The target was ClpS, the adapter protein of the ATP-dependent Clp protease, from a Deltaproteobacteria bacterium. The site was a mostly helical surface, and the binder an 84-residue minibinder.

Target sequence: MQMASGGKKDNNRRDGERKEGIGVLEREKVNTKRPKLYRVILHNDDYTTQEFVTHVLVLFFHKSPTEAAHLMLQAHMTGIATIGVYTKDIAESKVNKVMDYARENEHPLLLSMEPDE

Starting binder: MEELKRELREILEELLREGDPENAEMYQLMIDFVNSPKFSIGDAIWLLEVLIMQLEKEDSEIAKEAKKKVEEILRKAEEERRRQ

A model of the two together, with the target as the first chain:
Amino acid sequence: MQMASGGKKDNNRRDGERKEGIGVLEREKVNTKRPKLYRVILHNDDYTTQEFVTHVLVLFFHKSPTEAAHLMLQAHMTGIATIGVYTKDIAESKVNKVMDYARENEHPLLLSMEPDE
Amino acid sequence: MEELKRELREILEELLREGDPENAEMYQLMIDFVNSPKFSIGDAIWLLEVLIMQLEKEDSEIAKEAKKKVEEILRKAEEERRRQ
């Protein structure tokens, strides 16, 4: 099942330690915008081995082996699975690193990313 | 190979019926995987290893008994792969 879309999580976070940002929940969206979140998607393929996909999910996405197995089975049975939700720069970095790693190991593994709406 | 699939189905169906209900969807997905047309000896070994990890996390007598059965099936599957 691929019902794992990440919800919106833009909580008024400021690092000033004084929490002045909390009192501006409805305030000036002008100065601070909710970070856009992207979901990273695992695509099924018939050639990448289950062992390699598990390895990637554990190493790059910090999934437990059982979580990785669930994602792989979801992708296998339905075509895709959402691995996780990240800010744009982090999602891009993870997708690029993983796909480069897969190619170096001669696997056609495909990840993609899209806005988590 | 058909014997290995039968043993996997039996233990997964037992876990689906009598195991932790929070894991029921996962056990059903595993049954569907075993029944898929391209299910191989390598897939079986991987699935058995995943099951061992899952059952280690559970702290029930059903899980402990199932883990012993899964470990025995894994040994048989590894022998079968070596003969191929």

The site took in target Gln50, Glu51 and Thr54, along with the stretch from Ser64 to Met77. All structures and effects here were computed by comparing predicted complexes, and none was measured. Each change was made on the best design so far, the incumbent. At the outset the model could not place the binder with confidence.

## Step 1: Position 33

The phenylalanine 33 to tryptophan variant was predicted to be a weaker binder than the starting design. Neither version of this residue, on the binder's second helix, gave a reliable complex, so there were no contacts to explain the difference. Phe33 stayed.

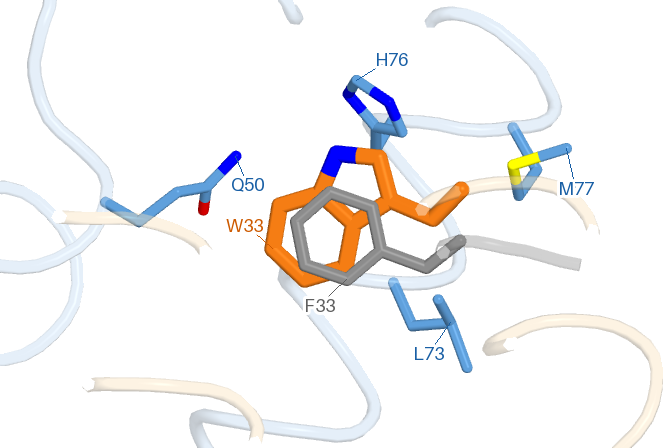
Phenylalanine 33 to tryptophan near target Gln50, Leu73, His76 and Met77, with the old side chain gray, the new one orange and target residues blue. Throughout, dashed lines are the polar contacts of just the one model drawn; the text goes by what most predictions agree on, which may be fewer bonds.

## Step 2: Position 43

The model suggested that aspartate 43 to serine left affinity far higher than before. A well-defined complex appeared, with Ser43, on the binder's third helix, hydrogen bonding to target Gln50. A small neutral hydroxyl probably suited this spot better than a carboxylate, which is costly to bury and might have been repelled by target Glu51. This became the incumbent.

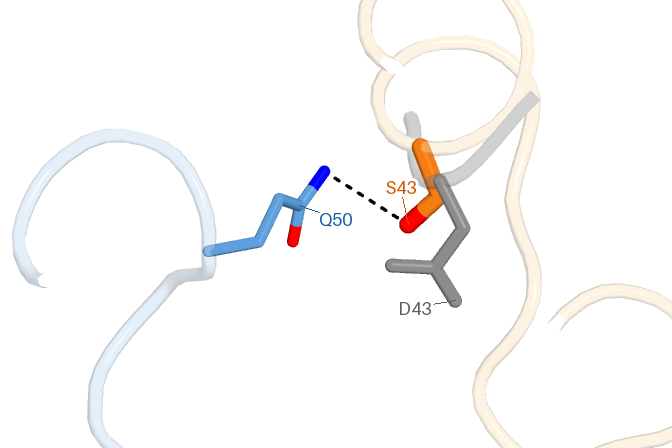
Aspartate 43 to serine, with target Gln50.

## Step 3: Position 29

Introducing isoleucine for leucine 29 lowered predicted binding sharply. Leu29 had rested against target Leu73, Gln74 and Met77 from the second helix, and with isoleucine the docking became uncertain. The two are equally greasy, so I suspect shape: isoleucine branches right beside the backbone, which restricts how it fits in a helix. Leucine was kept.

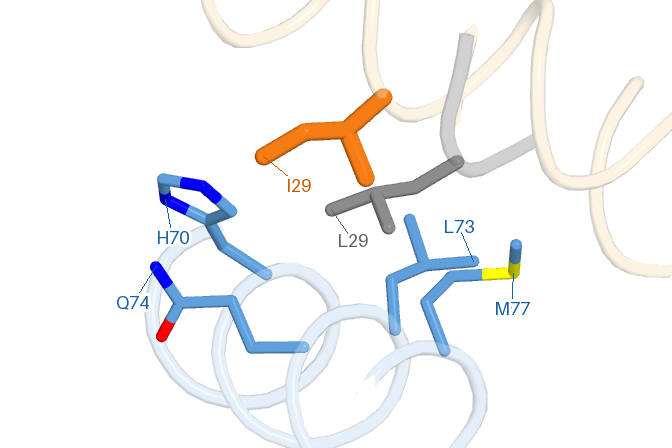
Leucine 29 to isoleucine, with target His70, Leu73, Gln74 and Met77.

## Step 4: Position 26

The takeaway for methionine 26 to arginine was that modelled binding deteriorated. Both side chains lay against target His70, but elsewhere binder Met30 lost target Leu73, and binder Phe33 lost target Gln50 and Met72. The long, charged arginine may have nudged the second helix out of place, and it was dropped.

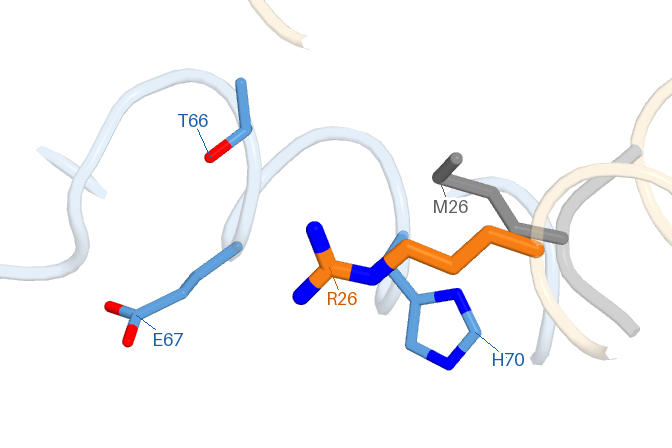
Methionine 26 to arginine, with target Thr66, Glu67 and His70.

## Step 5: Position 25

When glutamate 25 was changed to serine, predicted recognition of the target deteriorated. Glu25, on the second helix, had only grazed target His70 and Gln74, and serine still grazed His70. So small a difference hardly explained the result, though losing the negative charge may have mattered. The incumbent stood.

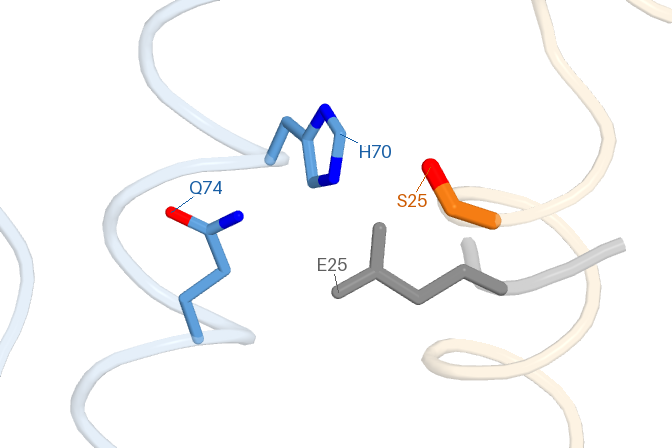
Glutamate 25 to serine, with target His70 and Gln74.

## Step 6: Position 33

The computed affinity of the phenylalanine 33 to lysine variant came out far behind the incumbent's. The ring had nestled among target Gln50, Met72, Leu73 and His76, whereas lysine left no trustworthy complex. A flexible, charged chain was presumably a poor cover for that partly hydrophobic patch, and phenylalanine remained.

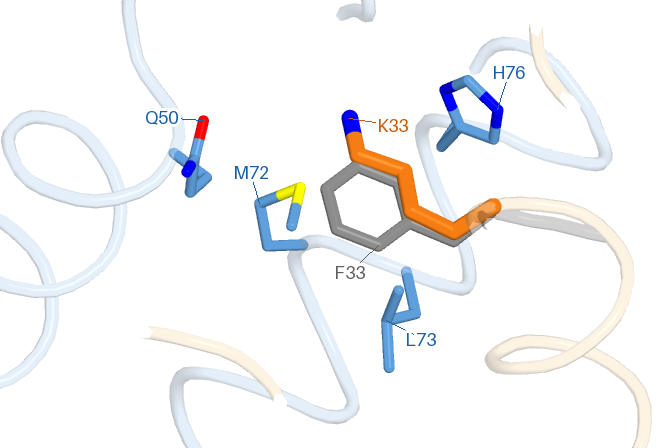
Phenylalanine 33 to lysine, laid onto the earlier design's pose, with target Gln50, Met72, Leu73 and His76.

## Step 7: Position 46

The tryptophan 46 to tyrosine variant was predicted to be a much weaker binder than the incumbent. From the third helix, Trp46 had spanned target Gln50, Glu51, Ala69, Met72 and Leu73. With tyrosine the model no longer settled on an arrangement, suggesting that a single ring could not fill the indole's place. Tryptophan stayed.

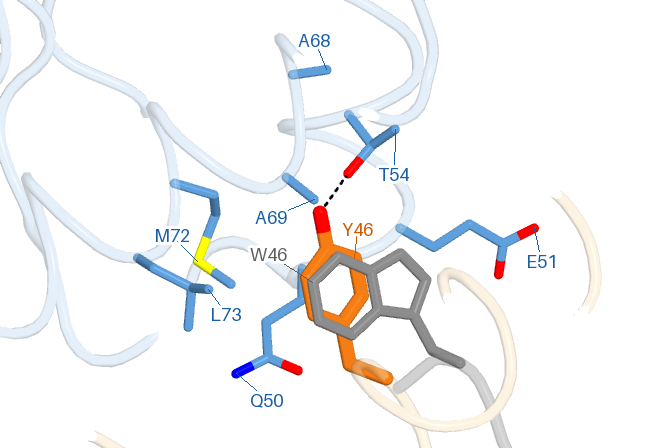
Tryptophan 46 to tyrosine, with target Gln50, Glu51, Thr54, Ala69, Met72 and Leu73.

## Step 8: Position 29

The model suggested that leucine 29 to tyrosine left affinity about where it was. Tyrosine kept leucine's three partners and added target His70 and Thr78. Binder Glu25 gained a hydrogen bond to His70 and binder Asp32 reached target Met77, while binder Phe33 and Lys38 lost contact with target Met72 and Asp46, respectively. Gains and losses may have cancelled, and Leu29 was retained. Evidently there was room here for bulk, which again pointed to branching as isoleucine's problem.

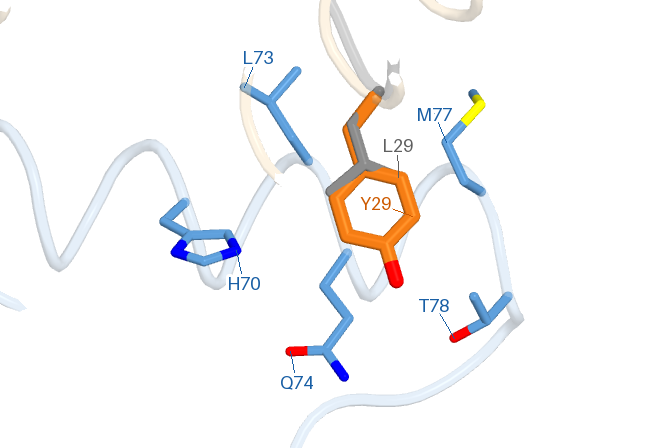
Leucine 29 to tyrosine, with target His70, Leu73, Gln74, Met77 and Thr78.

## Step 9: Position 25

Introducing aspartate for glutamate 25 left predicted binding essentially intact. The shorter acid made no persistent contact with the target, and binder Phe33 slipped off target Met72. Taken with the serine result, this hinted that charge counted for more than reach at this position. The incumbent was unchanged.

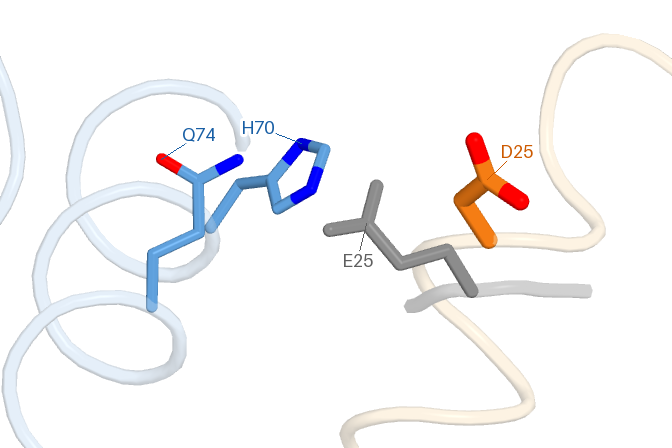
Glutamate 25 to aspartate, with target His70 and Gln74.

## Step 10: Position 42

For glycine 42 to aspartate, the upshot was that modelled binding improved. Glycine had brushed target Gln50 and Glu51, yet aspartate held no lasting contact, so the benefit looked indirect. Binder Lys38 went from simple contact to a salt bridge with target Asp46, and binder Asp32 met target Met77, although binder Phe33 lost target Met72. Replacing a flexible glycine may have steadied the third helix. Asp42 was carried forward.

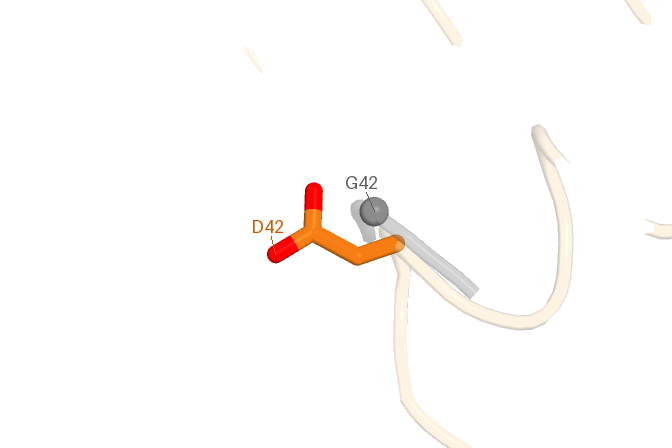
Glycine 42 to aspartate, with no target residue close enough to be drawn.

## Step 11: Position 38

With lysine 38 changed to arginine, predicted recognition continued largely unaltered. From its loop in the binder, arginine kept the salt bridge to target Asp46 and added some packing against it. Either positive side chain seemed to serve, and lysine stayed.

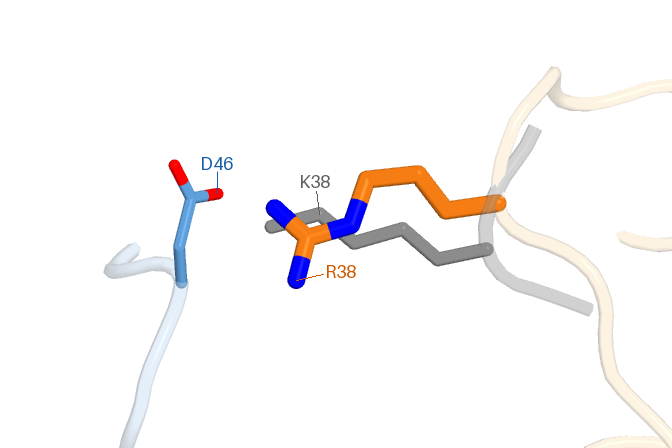
Lysine 38 to arginine, with target Asp46.

## Step 12: Positions 32, 33 and 46

Aspartate 32 to tryptophan, phenylalanine 33 to tyrosine and tryptophan 46 to methionine were made together, and computed affinity came out far behind the incumbent's. Asp32 had touched target Met77, Phe33 had covered target Gln50, Leu73 and His76, and Trp46 had held its broad patch. The variant could not be docked reliably and was discarded. Losing the indole was a plausible cause, but no single change could be blamed.

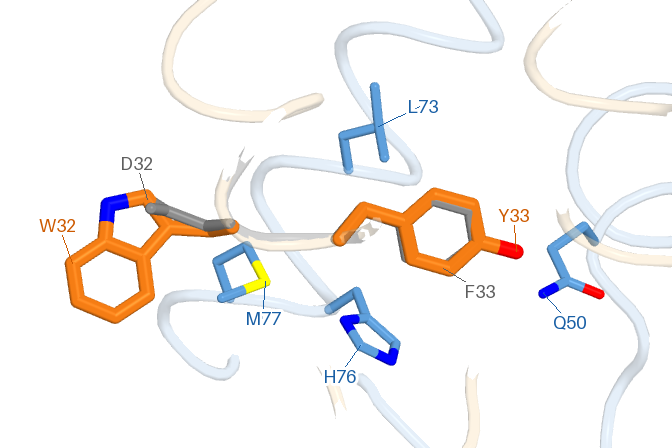
Phenylalanine 33 to tyrosine and aspartate 32 to tryptophan, laid onto the earlier design's pose, with target Gln50, Leu73, His76 and Met77.

## Step 13: Position 54

The glutamine 54 to asparagine variant was predicted to be a weaker binder than the incumbent. On the third helix, asparagine actually made fuller contact with target Thr66 than glutamine had, but the salt bridge from binder Lys38 to target Asp46 disappeared. Perhaps the shorter amide shifted the binder as it drew close to Thr66. Gln54 was kept.

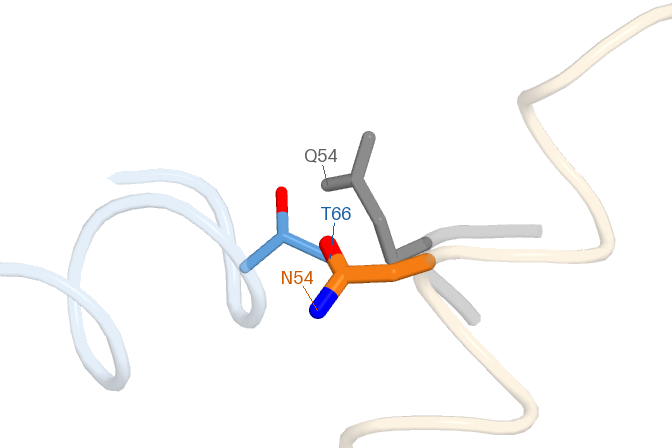
Glutamine 54 to asparagine, with target Thr66.

## Step 14: Position 33

The model suggested that phenylalanine 33 to glutamine left affinity far lower than before. In place of the ring's contacts with target Gln50, Leu73 and His76, there was no dependable complex. Glutamine is neutral, so lysine's result was probably about more than charge, with both lacking a flat nonpolar face. The incumbent held.

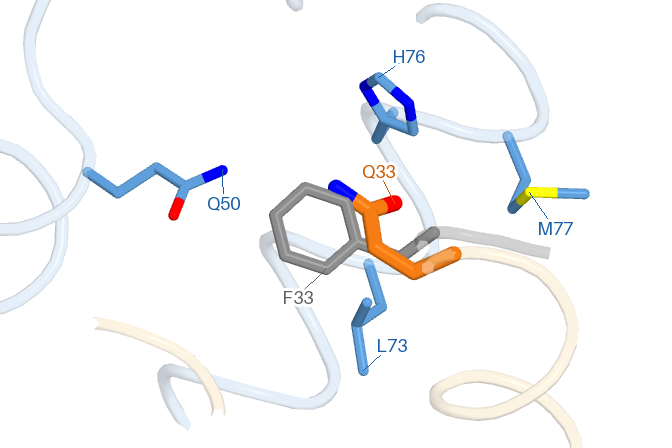
Phenylalanine 33 to glutamine, with target Gln50, Leu73, His76 and Met77.

## Step 15: Positions 25, 26 and 32

Introducing glutamate 25 to aspartate, methionine 26 to serine and aspartate 32 to glutamine together raised predicted binding greatly. Ser26 kept methionine's contact with target His70 and added a hydrogen bond to it, while Asp25 merely skimmed His70 and Gln32 skimmed target Met77. The second helix seemed to resettle: binder Asn23 and Met30 gained target Thr66, and binder Leu29 gained His70. In exchange, Met30 gave up target Leu73, and binder Phe33 gave up target Gln50 and His76.

A small residue at 26 may have let the helix approach more closely. Asp25 alone had made little difference earlier, but the other two changes were never separated, so the credit belonged to the set. All three entered the incumbent.

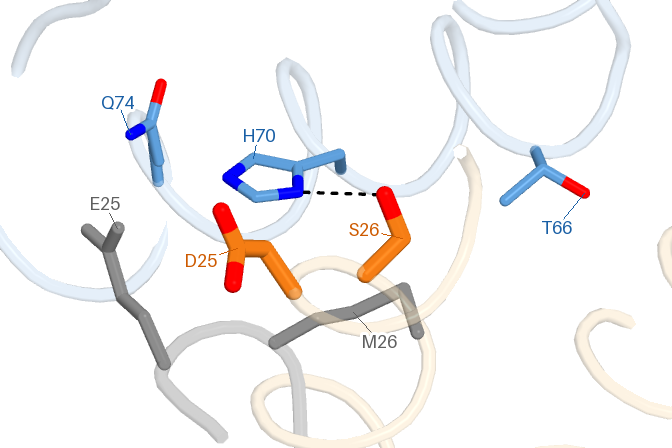
Methionine 26 to serine and glutamate 25 to aspartate, with target Thr66, His70 and Gln74.

## Step 16: Position 42

The takeaway for aspartate 42 to glutamate was that modelled binding held steady. In this background each acid only just reached target Gln50, which fitted the idea that the earlier gain came from replacing glycine rather than from a specific contact. Asp42 remained.

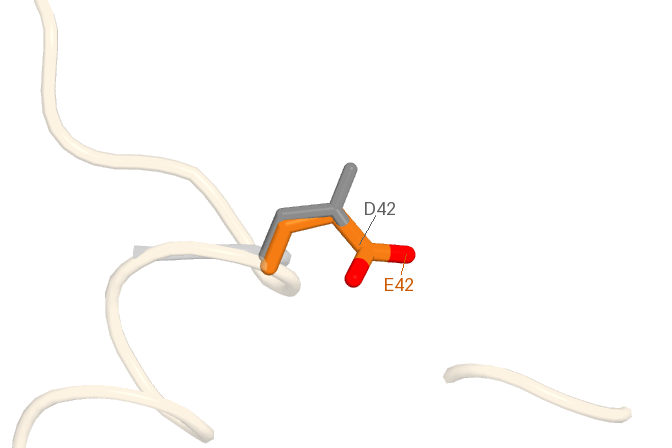
Aspartate 42 to glutamate, with no target residue near enough to be drawn.

## Step 17: Position 46

When tryptophan 46 was changed to leucine, predicted recognition deteriorated severely. Tryptophan had covered its five target partners and also hydrogen bonded to target Thr54. Leucine reached only target Leu73 and His76, and the binder shifted. Its Met30 found target Leu73 and its Phe33 found target Gln74 and Met77, but its Asn23 left target Thr66, and its Ser26 and Leu29 left target His70. The indole apparently fixed the register of the whole interface, and it was retained.

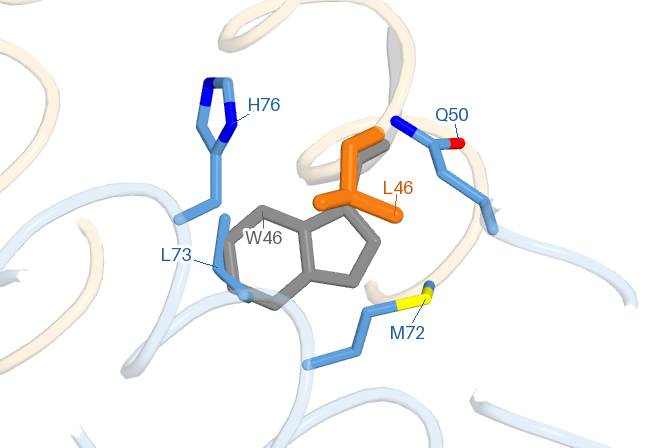
Tryptophan 46 to leucine, with the old binder laid onto the new pose and target Gln50, Met72, Leu73 and His76 drawn.

## What the target wanted

The best design was the one from step 15, carrying Asp25, Ser26, Gln32, Asp42 and Ser43. It had a confidently modelled interface and was predicted to bind far better than the start.

Final binder: MEELKRELREILEELLREGDPENADSYQLMIQFVNSPKFSIDSAIWLLEVLIMQLEKEDSEIAKEAKKKVEEILRKAEEERRRQ

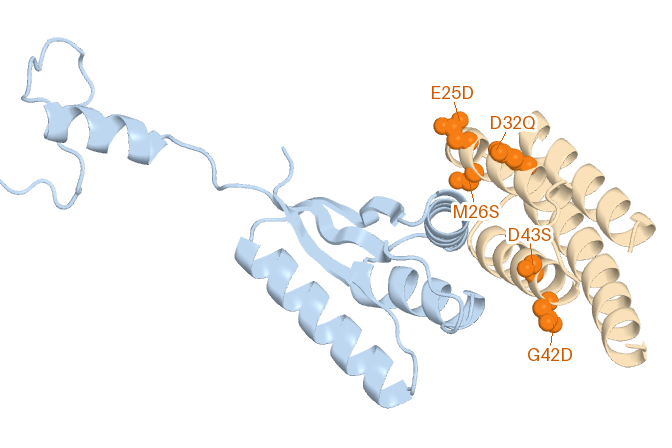
The whole final complex, with the target pale blue, the binder pale orange and the side chains that differ from the start as orange spheres.

The predictions favored a hydrophobic core on two binder helices. Position 46 called for tryptophan, lying across target Gln50, Glu51, Ala69, Met72 and Leu73 and hydrogen bonding to target Thr54. Position 33 called for phenylalanine against target Leu73, and position 29 for leucine or tyrosine over target His70, Leu73 and Met77.

Around that core they favored neutral hydrogen-bonding groups: binder Ser43 to target Gln50, binder Gln54 to the side chain and backbone of target Thr66, and, as part of a combined change, binder Ser26 to target His70. Acids did well at binder positions 25 and 42, and lysine or arginine served at 38, though Lys38 ended up against target His76. Binder Val50, Met53 and Lys57 covered target Pro65 but were never varied, nor was binder Glu49, which sat close to the like-charged target Glu51.

On the binder, the predictions argued against smaller residues at 46, lysine or glutamine at 33, isoleucine at 29, aspartate at 43, arginine at 26, serine at 25, glycine at 42 and asparagine at 54.